Fitting a nanobody to a nicotinate nucleotide adenylyltransferase

The site on this Eubacteriales nicotinate (nicotinamide) nucleotide adenylyltransferase posed a mixed chemical problem. A pocket lined with exposed backbone lay among charged and greasy surfaces, so a binder had to replace displaced water with hydrogen bonds while also matching charge and shape. All structures and binding changes here were computed, and none was measured at the bench.

The target sequence: MERAIVIIGGSFNPPTIAHMMLAEITKKQISANFVLFVPAKISYMMEWKQYQNSDILSDDIRIQALESMENEWLKIERCELDGIVSGTSYDTLNYIKNKYQTQRVYFAIGSDKLDEIPKWYNSEQLLNENKFIVIQRNNDDIQQLIQDSAFLKLHNESFIICDESDDSTQQISSTKVREAMDKGDYDEIKEMVPDSVYQIITNNIDIQKQDE

The starting nanobody: QVQLVETGGGLVQTGGSLRLSCKASGRTSNIYLMGWFRQAPGKERDFVAKINWSSGSTTYADSVKGRFTISRDNASNMVYLLMNNLKPEDTAVYYCAALNEDDIGAGEGAFRPYWGQGTQVTVSS

Structure prediction before any mutation:
Amino acid sequence: MERAIVIIGGSFNPPTIAHMMLAEITKKQISANFVLFVPAKISYMMEWKQYQNSDILSDDIRIQALESMENEWLKIERCELDGIVSGTSYDTLNYIKNKYQTQRVYFAIGSDKLDEIPKWYNSEQLLNENKFIVIQRNNDDIQQLIQDSAFLKLHNESFIICDESDDSTQQISSTKVREAMDKGDYDEIKEMVPDSVYQIITNNIDIQKQDE
Amino acid sequence: QVQLVETGGGLVQTGGSLRLSCKASGRTSNIYLMGWFRQAPGKERDFVAKINWSSGSTTYADSVKGRFTISRDNASNMVYLLMNNLKPEDTAVYYCAALNEDDIGAGEGAFRPYWGQGTQVTVSS
């Protein structure tokens, strides 16, 4: 029996308790063998690059934080970050299937991505070849969203609806962590990230303030 | 699905001022950066200014520092560009831009740009 893998993409800027809880929930939902976090390469459009570094955690700190979260069933897959793949979901999933020698991959996405799927690279083949775990966002009615799209409706069997409803996974975000970092609200930061991530990112705040 | 609509362009004399506005609508909860770019006839689109949506931190192109000010109103999803001491070199179509960030459950790329249709600014001698 092939290994089953959940794949969770994102910025992870920084990773949070919400990412960890989503990994646990989706792993349980489909009885997966392990979960891969697939951090995106931080790239703006070409025109933004000259002016971007002051607004984003460094790749090194982001990676250190992710690596601190690894365990026996949670791993970091760097194929997008390292530029090995194009960054399209189709290419990423095919790379992972080949690298891990399994066809049993489950791509976890938020319900707010459903209306974007038809515009993704090779979207029809992507849906034909892969399973998606859909996590509710914004109180979306996921089944209704799928049925209301002619394209998604044709691929109904590709979707697995995750009926997770934990408020903490919806109330914690990388944006909120960065807002707390800007305010210097260390108590708020501590409540939103794993302990190991807290140490890494707050140590970086102290270094950045000293260099100003 | 973010839509950006610019307003406030027009004709102004050298040394004058204009204020551009940009309204973001649609799925705006994931906006990470907003900014302004400009494109003069026959030239590539150039960066003008950006603002970090959550922190308010700003960055400017060297050619506009001290003359232009970017600002935001998060409650109304508005970004502004106040342009003072305008020069003929500032003549261009000005584009509002947004960069979205997907922190969890992202599809193709965690960072996704959106562009407005542009508003003309013409600075006469």
């Amino acid at each position: 029996m092939e290994r089953a893998i959940v794949i969770i993409g994102g910025s992870f800027n920084p990773p949070t308790i919400a990412h960890m809880m989503l990994a646990e929930i989706t792993k349980k939902q489909i009885s997966a063998n392990f979960v891969l976090f697939v951090p995106a390469k931080i790239s703006y459009m070409m025109e933004w690059k000259q002016y971007q570094n002051s607004d984003i955690l460094s790749d090194d700190i982001r990676i250190q934080a992710l690596e601190s979260m690894e365990n026996e069933w949670l791993k970091i897959e760097r194929c997008e970050l390292d530029g090995i793949v194009s960054g399209t979901s189709y290419d990423t999933l095919n790379y992972i299937k080949n690298k891990y020698q399994t066809q049993r991959v489950y791509f976890a996405i938020g319900s707010d991505k459903l209306d974007e799927i038809p515009k993704w690279y090779n979207s029809e083949q992507l849906l034909n070849e892969n399973k998606f775990i859909v996590i509710q966002r914004n109180n979306d009615d996921i089944q209704q969203l799928i049925q209301d799209s002619a394209f998604l409706k044709l691929h109904n069997e590709s979707f697995i609806i995750c009926d997770e409803s934990d408020d903490s996974t919806q109330q914690i975000s990388s944006t909120k962590v960065r807002e707390a970092m800007d305010k210097g609200d260390y108590d708020e930061i501590k409540e939103m990230v794993p302990d190991s991530v807290y140490q890494i990112i707050t140590n970086n705040i102290d270094i950045q303030k000293q260099d100003e | 699905q973010v839509q950006l609509v610019e307003t406030g362009g027009g004709l102004v004399q050298t040394g004058g001022s204009l204020r551009l506005s940009c309204k973001a609508s649609g799925r705006t909860s994931n906006i990470y950066l907003m900014g302004w770019f400009r494109q003069a006839p026959g030239k590539e689109r150039d960066f003008v200014a950006k603002i970090n949506w959550s922190s308010g931190s700003t960055t400017y192109a060297d050619s506009v520092k001290g003359r232009f000010t970017i600002s935001r109103d998060n409650a109304s999803n508005m970004v502004y560009l106040l342009m003072n001491n305008l020069k003929p070199e500032d003549t261009a179509v000005y584009y509002c831009a947004a960069l979205n960030e997907d922190d969890i459950g992202a599809g193709e790329g965690a960072f996704r740009p959106y562009w407005g249709q542009g508003t003309q600014v013409t600075v006469s001698s």

Numbering runs sequentially along each chain, with no antibody scheme. Mutations always refer to the binder.

Trial 1 made Y32L and E108G. In CDR1, Y32 had touched target I56, R178 and the D55 backbone, while E108 in CDR3 lay against target T88, S89, W120 and Y121. Predicted affinity held about level, so the starting design remained the current lead. L32 kept only I56, and G108 made a backbone hydrogen bond to target G87, perhaps offsetting the losses.

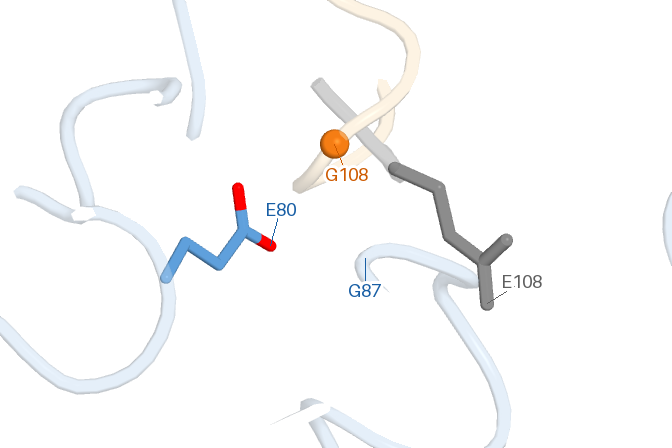
E108G near target E80 and G87, with the old side chain gray, the new residue orange and the target blue. In every panel, a dashed line is a polar contact in that particular model; the text goes by what most predictions agree on, which may be fewer bonds.

Trial 2 tried F111Y and P113V in CDR3. F111 had rested on target S11 and I42, and P113 had no steady partner. Binding was predicted to stay much the same, and neither was kept. Y111 added target A40 and V113 grazed W48, but packing on target Y51 was lost elsewhere.

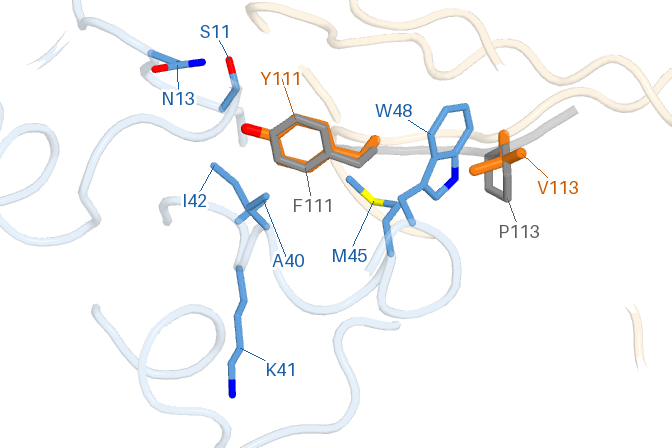
F111Y and P113V with target S11, A40, I42 and W48.

Trial 3 combined L33F, N52M and G107E. L33 had packed on target W48, N52 in CDR2 had brushed target D55, and G107 had skimmed target S89, F107 and W120. The set was predicted to weaken binding and was dropped. F33 and M52 kept the same partners. E107 hydrogen-bonded to target S89, but binder E108 lost its hold on target W120 and the Y121 backbone, suggesting crowding.

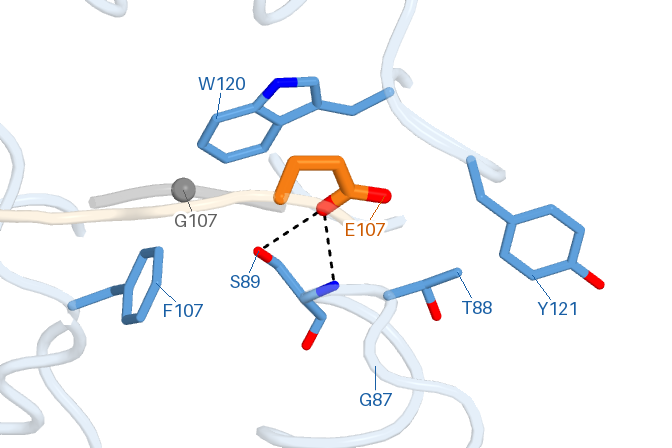
G107E among target T88, S89, W120 and Y121.

Trial 4 introduced S57R, A106S and P113T. S57 in CDR2 had only grazed target D55, A106 had bonded backbone to backbone with target G9, and P113 had no regular contact. Predicted affinity rose, making this the current lead. R57 formed salt bridges with target D55 and D182, and T113 hydrogen-bonded to target W48. S106 lost the G9 bond, but binder G107 and G109 gained backbone bonds to target S89 and G87. Pairing arginine with acids plausibly helped, though no mutation was isolated.

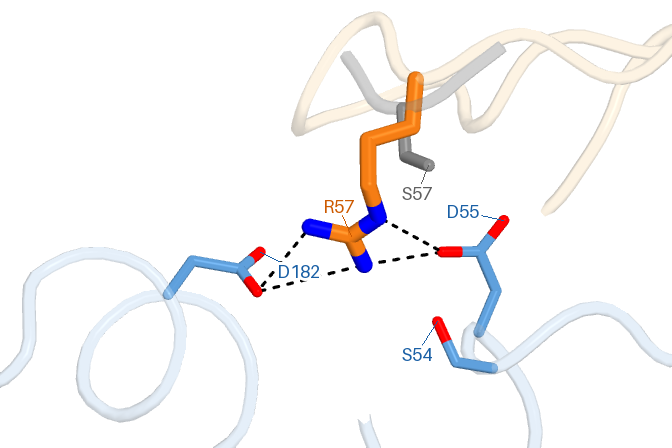
S57R beside target S54, D55 and D182.

Trial 5 applied R57M and T113I, replacing the salt bridges to target D55 and D182 and the hydrogen bond to target W48. Predicted affinity hardly moved, and the current lead stood. M57 packed on target D182, and I113 on M45 and W48. Nonpolar packing apparently could substitute, so the charge at 57 was not essential here.

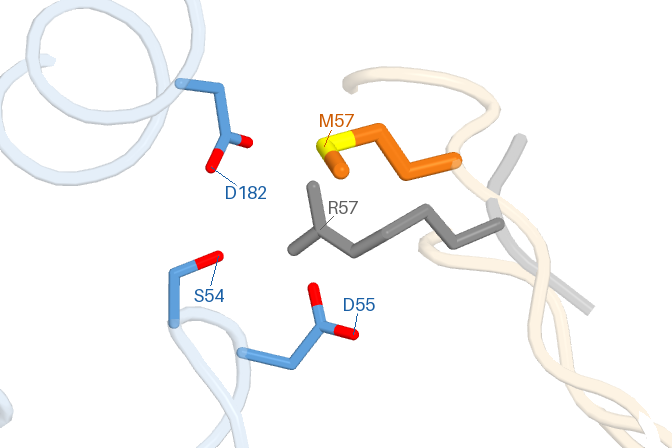
R57M beside target S54, D55 and D182.

Trial 6 made I104T and G105I in CDR3, where I104 had packed on target L22 and G105 had a backbone bond to target G9. Predicted affinity fell, and both were discarded. T104 made only glancing contacts, while I105 took over L22 and reached target I109. Backbone bonds to target G87, S89 and Y121 disappeared, suggesting that the new bulk displaced the loop.

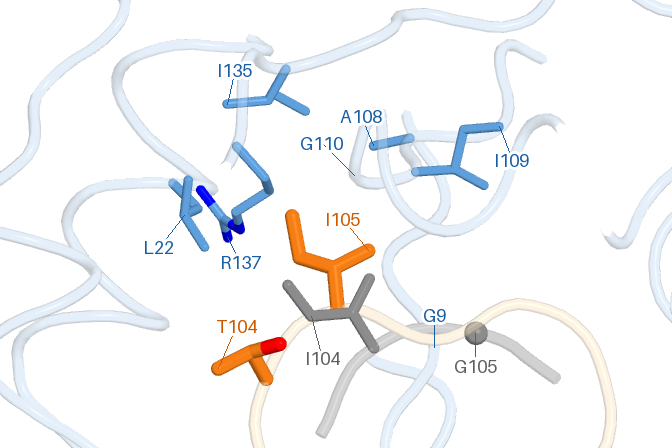
I104T and G105I near target G9, L22, I109 and R137.

Trial 7 paired I104Q with G107R, at residues that had touched target L22 and the S89 backbone, respectively. The pair was predicted to weaken binding sharply and was rejected. Q104 left L22 and merely brushed target H19 and its surroundings, while R107 lay against target K113. Losing a hydrophobic anchor and bringing positive charges together could each have hurt.

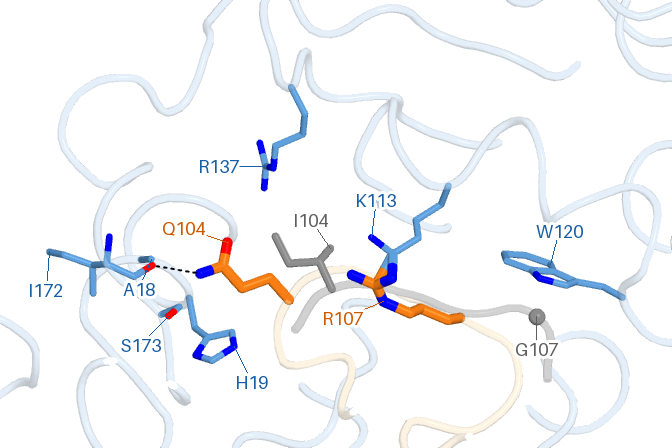
I104Q and G107R with target H19, K113, W120 and R137.

Trial 8 tested G35N in CDR1 and A98M in CDR3, both at residues that had lightly touched target W48. They were predicted to strengthen binding and entered the current lead. N35 packed on and hydrogen-bonded to target Y44, while M98 had no steady target contact. Binder F47 also gained target M45. The asparagine may have filled a gap, although an indirect effect of the methionine was possible too.

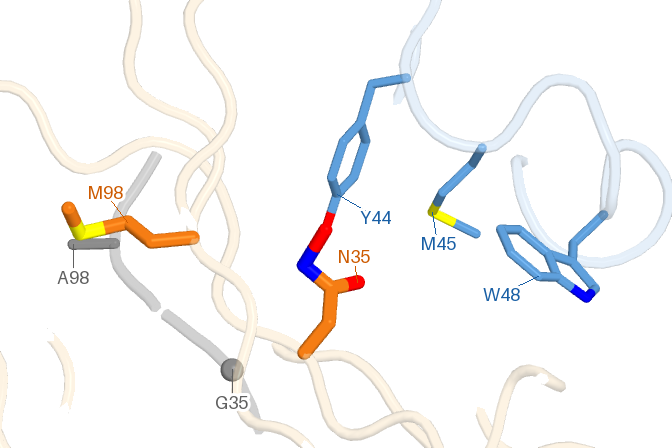
G35N and A98M near target Y44, M45 and W48.

Trial 9 made F111R and T113Y. F111 had been nestled among target S11, N13, A40 and I42, and T113 against target Y44. Predicted affinity dropped steeply, and neither was kept. The variant could not be placed reliably, so its contacts offered no explanation. Burying a charge in the phenylalanine's place was one possible cost, and tyrosine's bulk another.

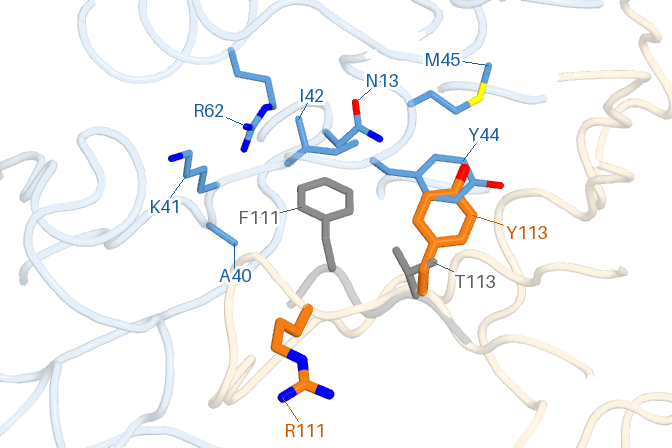
F111R and T113Y laid onto the earlier pose, near target N13, I42, Y44 and R62.

Trial 10 combined Y32E, S54A and I104L. Y32 had contacted target N13, D55 and R178, binder S54 had touched target E179, and I104 sat on target L22. Weaker binding was predicted, leaving the current lead in place. L104 gained packing, including target A108 and I109, while A54 loosened from E179. E32 formed a salt bridge with target R178 but sat near D55, where repulsion may have outweighed the gains.

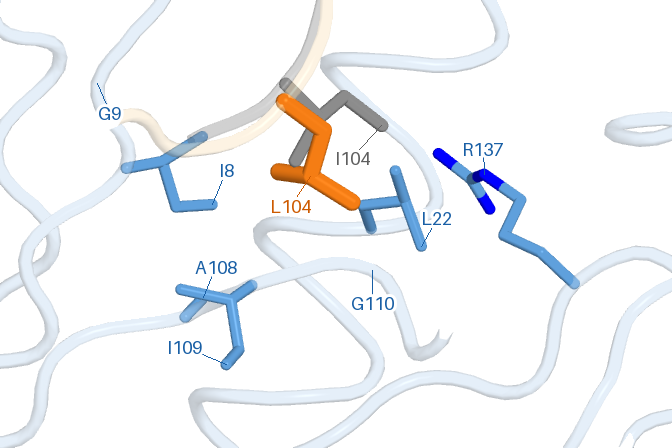
I104L among target L22, A108, I109 and R137.

Trial 11 brought Y32L together with L99F. Y32 still touched target N13, D55 and R178, and L99 in CDR3 packed on target Y44. Predicted affinity rose, and this became the current lead. L32 settled on target I56, F99 packed on target M45, M46 and Y51, and binder N35 switched its hydrogen bond to Y51. An aromatic ring suits flexible methionines, and Y32L had brought no gain in trial 1, so F99 was the likelier contributor, though the backgrounds differed.

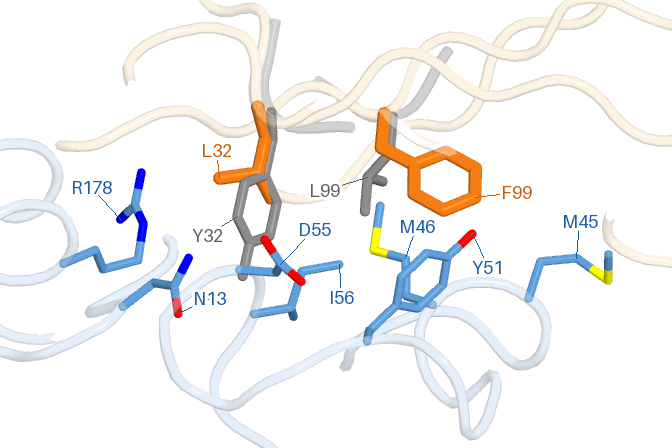
Y32L and L99F with target M45, M46, Y51 and I56.

Trial 12 tried L32I and G107T. L32 had touched target I56, and G107 had a backbone bond to target S89. A large fall in predicted affinity ruled the pair out. I32 kept I56, and T107 reached target V38 and hydrogen-bonded to S89, but the whole pose shifted. Every replacement of G107 had come in a losing variant, suggesting little room there, although each had companion mutations.

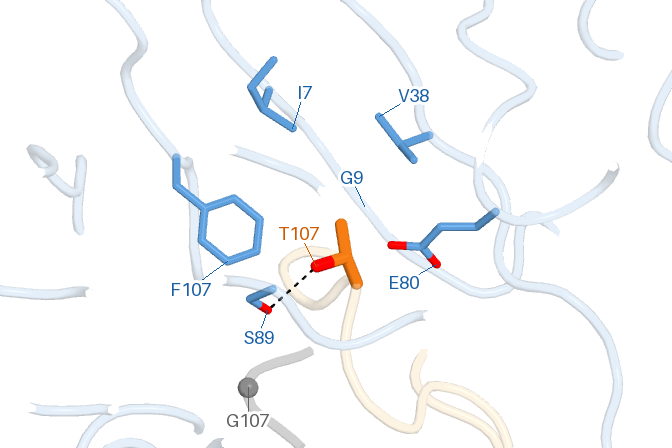
G107T near target V38, S89 and F107.

Trial 13 made L33S and F99Y. L33 had packed on target Y51, D55 and I56, and F99 on target M45, M46 and Y51. The pair was predicted to weaken binding and was set aside. S33 only skimmed D55, and Y99 gained a hydrogen bond to the M45 backbone but left Y51. The new bond probably could not repay the lost packing.

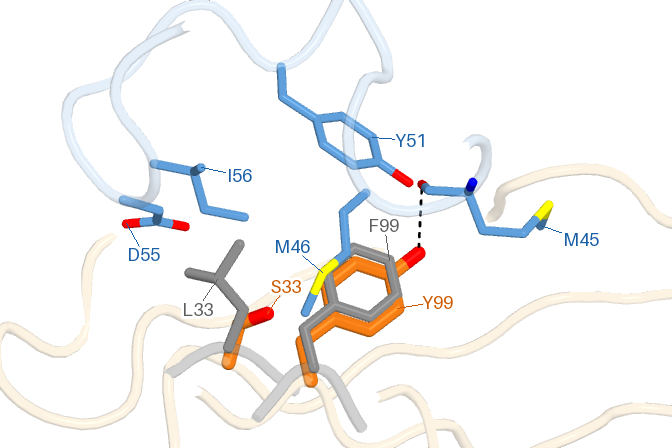
L33S and F99Y with target M45, M46, Y51, D55 and I56.

Trial 14 tested the reversions R57S and F99L. R57 had engaged target Q52, S54, D55 and D182, while F99 lay on the methionines and Y51. Predicted affinity fell, so the current lead stood. S57 had no lasting contact, and L99 moved to target Y44 and I56. This supported the value of at least one of the larger residues, without separating them.

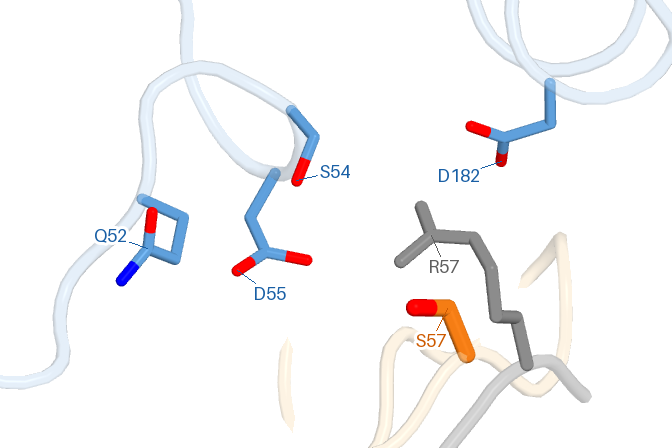
R57S near target Q52, S54, D55 and D182.

Trial 15 applied N35R and N52Q. N35 had hydrogen-bonded to target Y51, and N52 to target D55 and the S54 backbone. Binding was predicted to weaken greatly, and both were dropped. R35 bonded to target Q50 instead, Q52 merely packed on D55, and binder L33 lost target D55 and I56. The longer side chains probably overshot partners that asparagine reached neatly.

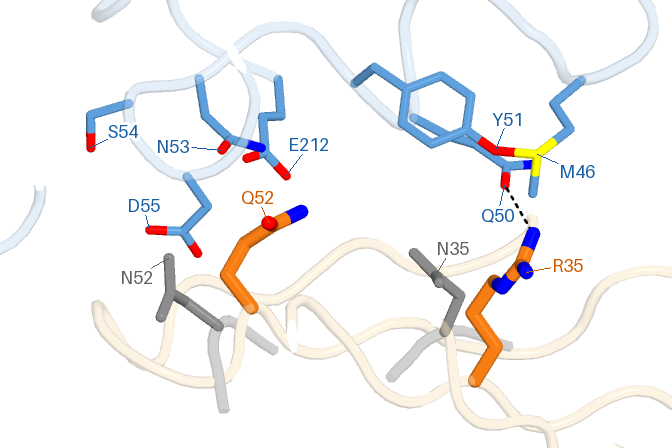
N35R and N52Q with target Q50, Y51, S54 and D55.

Trial 16 paired R57K with D102N. R57 had bridged target D55 and D182, and D102 in CDR3 had backbone bonds to target S11 and a salt bridge with K113. Predicted affinity fell sharply, and neither was kept. The pose shifted and K57 found no steady partner despite its charge. N102 kept the S11 bonds but had only a neutral hydrogen bond and packing with K113. Either loss could have been responsible.

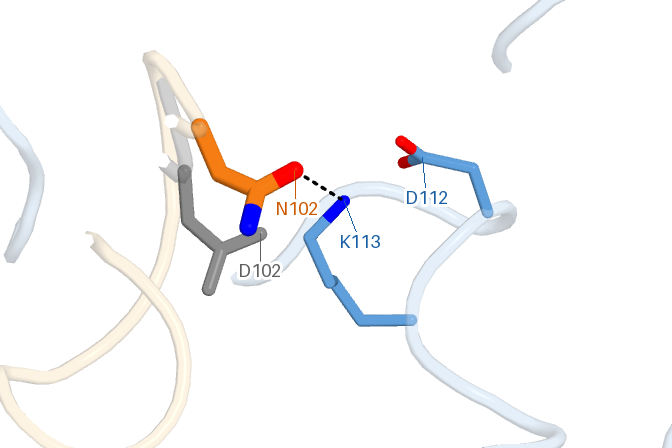
D102N beside target D112 and K113.

The best design was the one from trial 11, carrying Y32L, G35N, S57R, A98M, L99F, A106S and P113T. It had a confidently modelled interface and was predicted to bind far more strongly than the start.

Its sequence: QVQLVETGGGLVQTGGSLRLSCKASGRTSNILLMNWFRQAPGKERDFVAKINWSSGRTTYADSVKGRFTISRDNASNMVYLLMNNLKPEDTAVYYCAMFNEDDIGSGEGAFRTYWGQGTQVTVSS

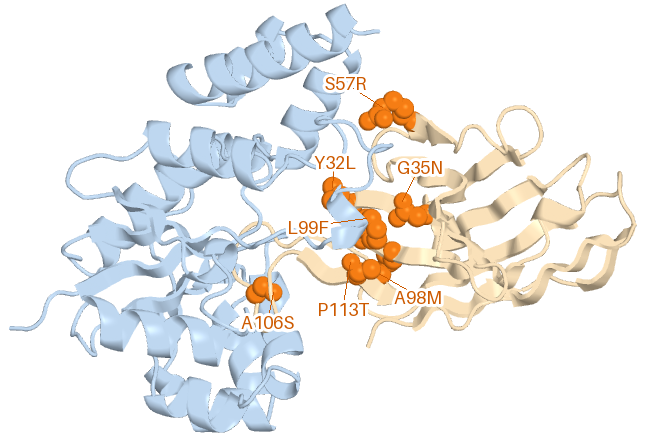
The final complex, with the target pale blue, the binder pale orange and the changed side chains as orange spheres.

The predictions favored a slim CDR3 in the pocket, with glycines at binder 105 and 107 bonding to the backbone of target G9 and S89. They favored hydrophobic I104 against target L22 and an aromatic ring at 111 near target I42. Binder E101, D102 and D103 complemented target R178, K113 and R137, although only D102 was varied.

Outside the pocket, the predictions favored binder L33 and F99 on the patch formed by target M45, M46, Y51 and I56, with short polar N35 and N52 bonding to target Y51 and D55. Binder 57 did best with a long side chain that reached target D182: arginine, or methionine in one background. Since mutations always came in groups, these preferences remain inferences. The predictions argued against bulk at binder 105 or 107, polar residues at 33 or 104, an acid at 32, a charge at 111 and longer side chains at 35 and 52.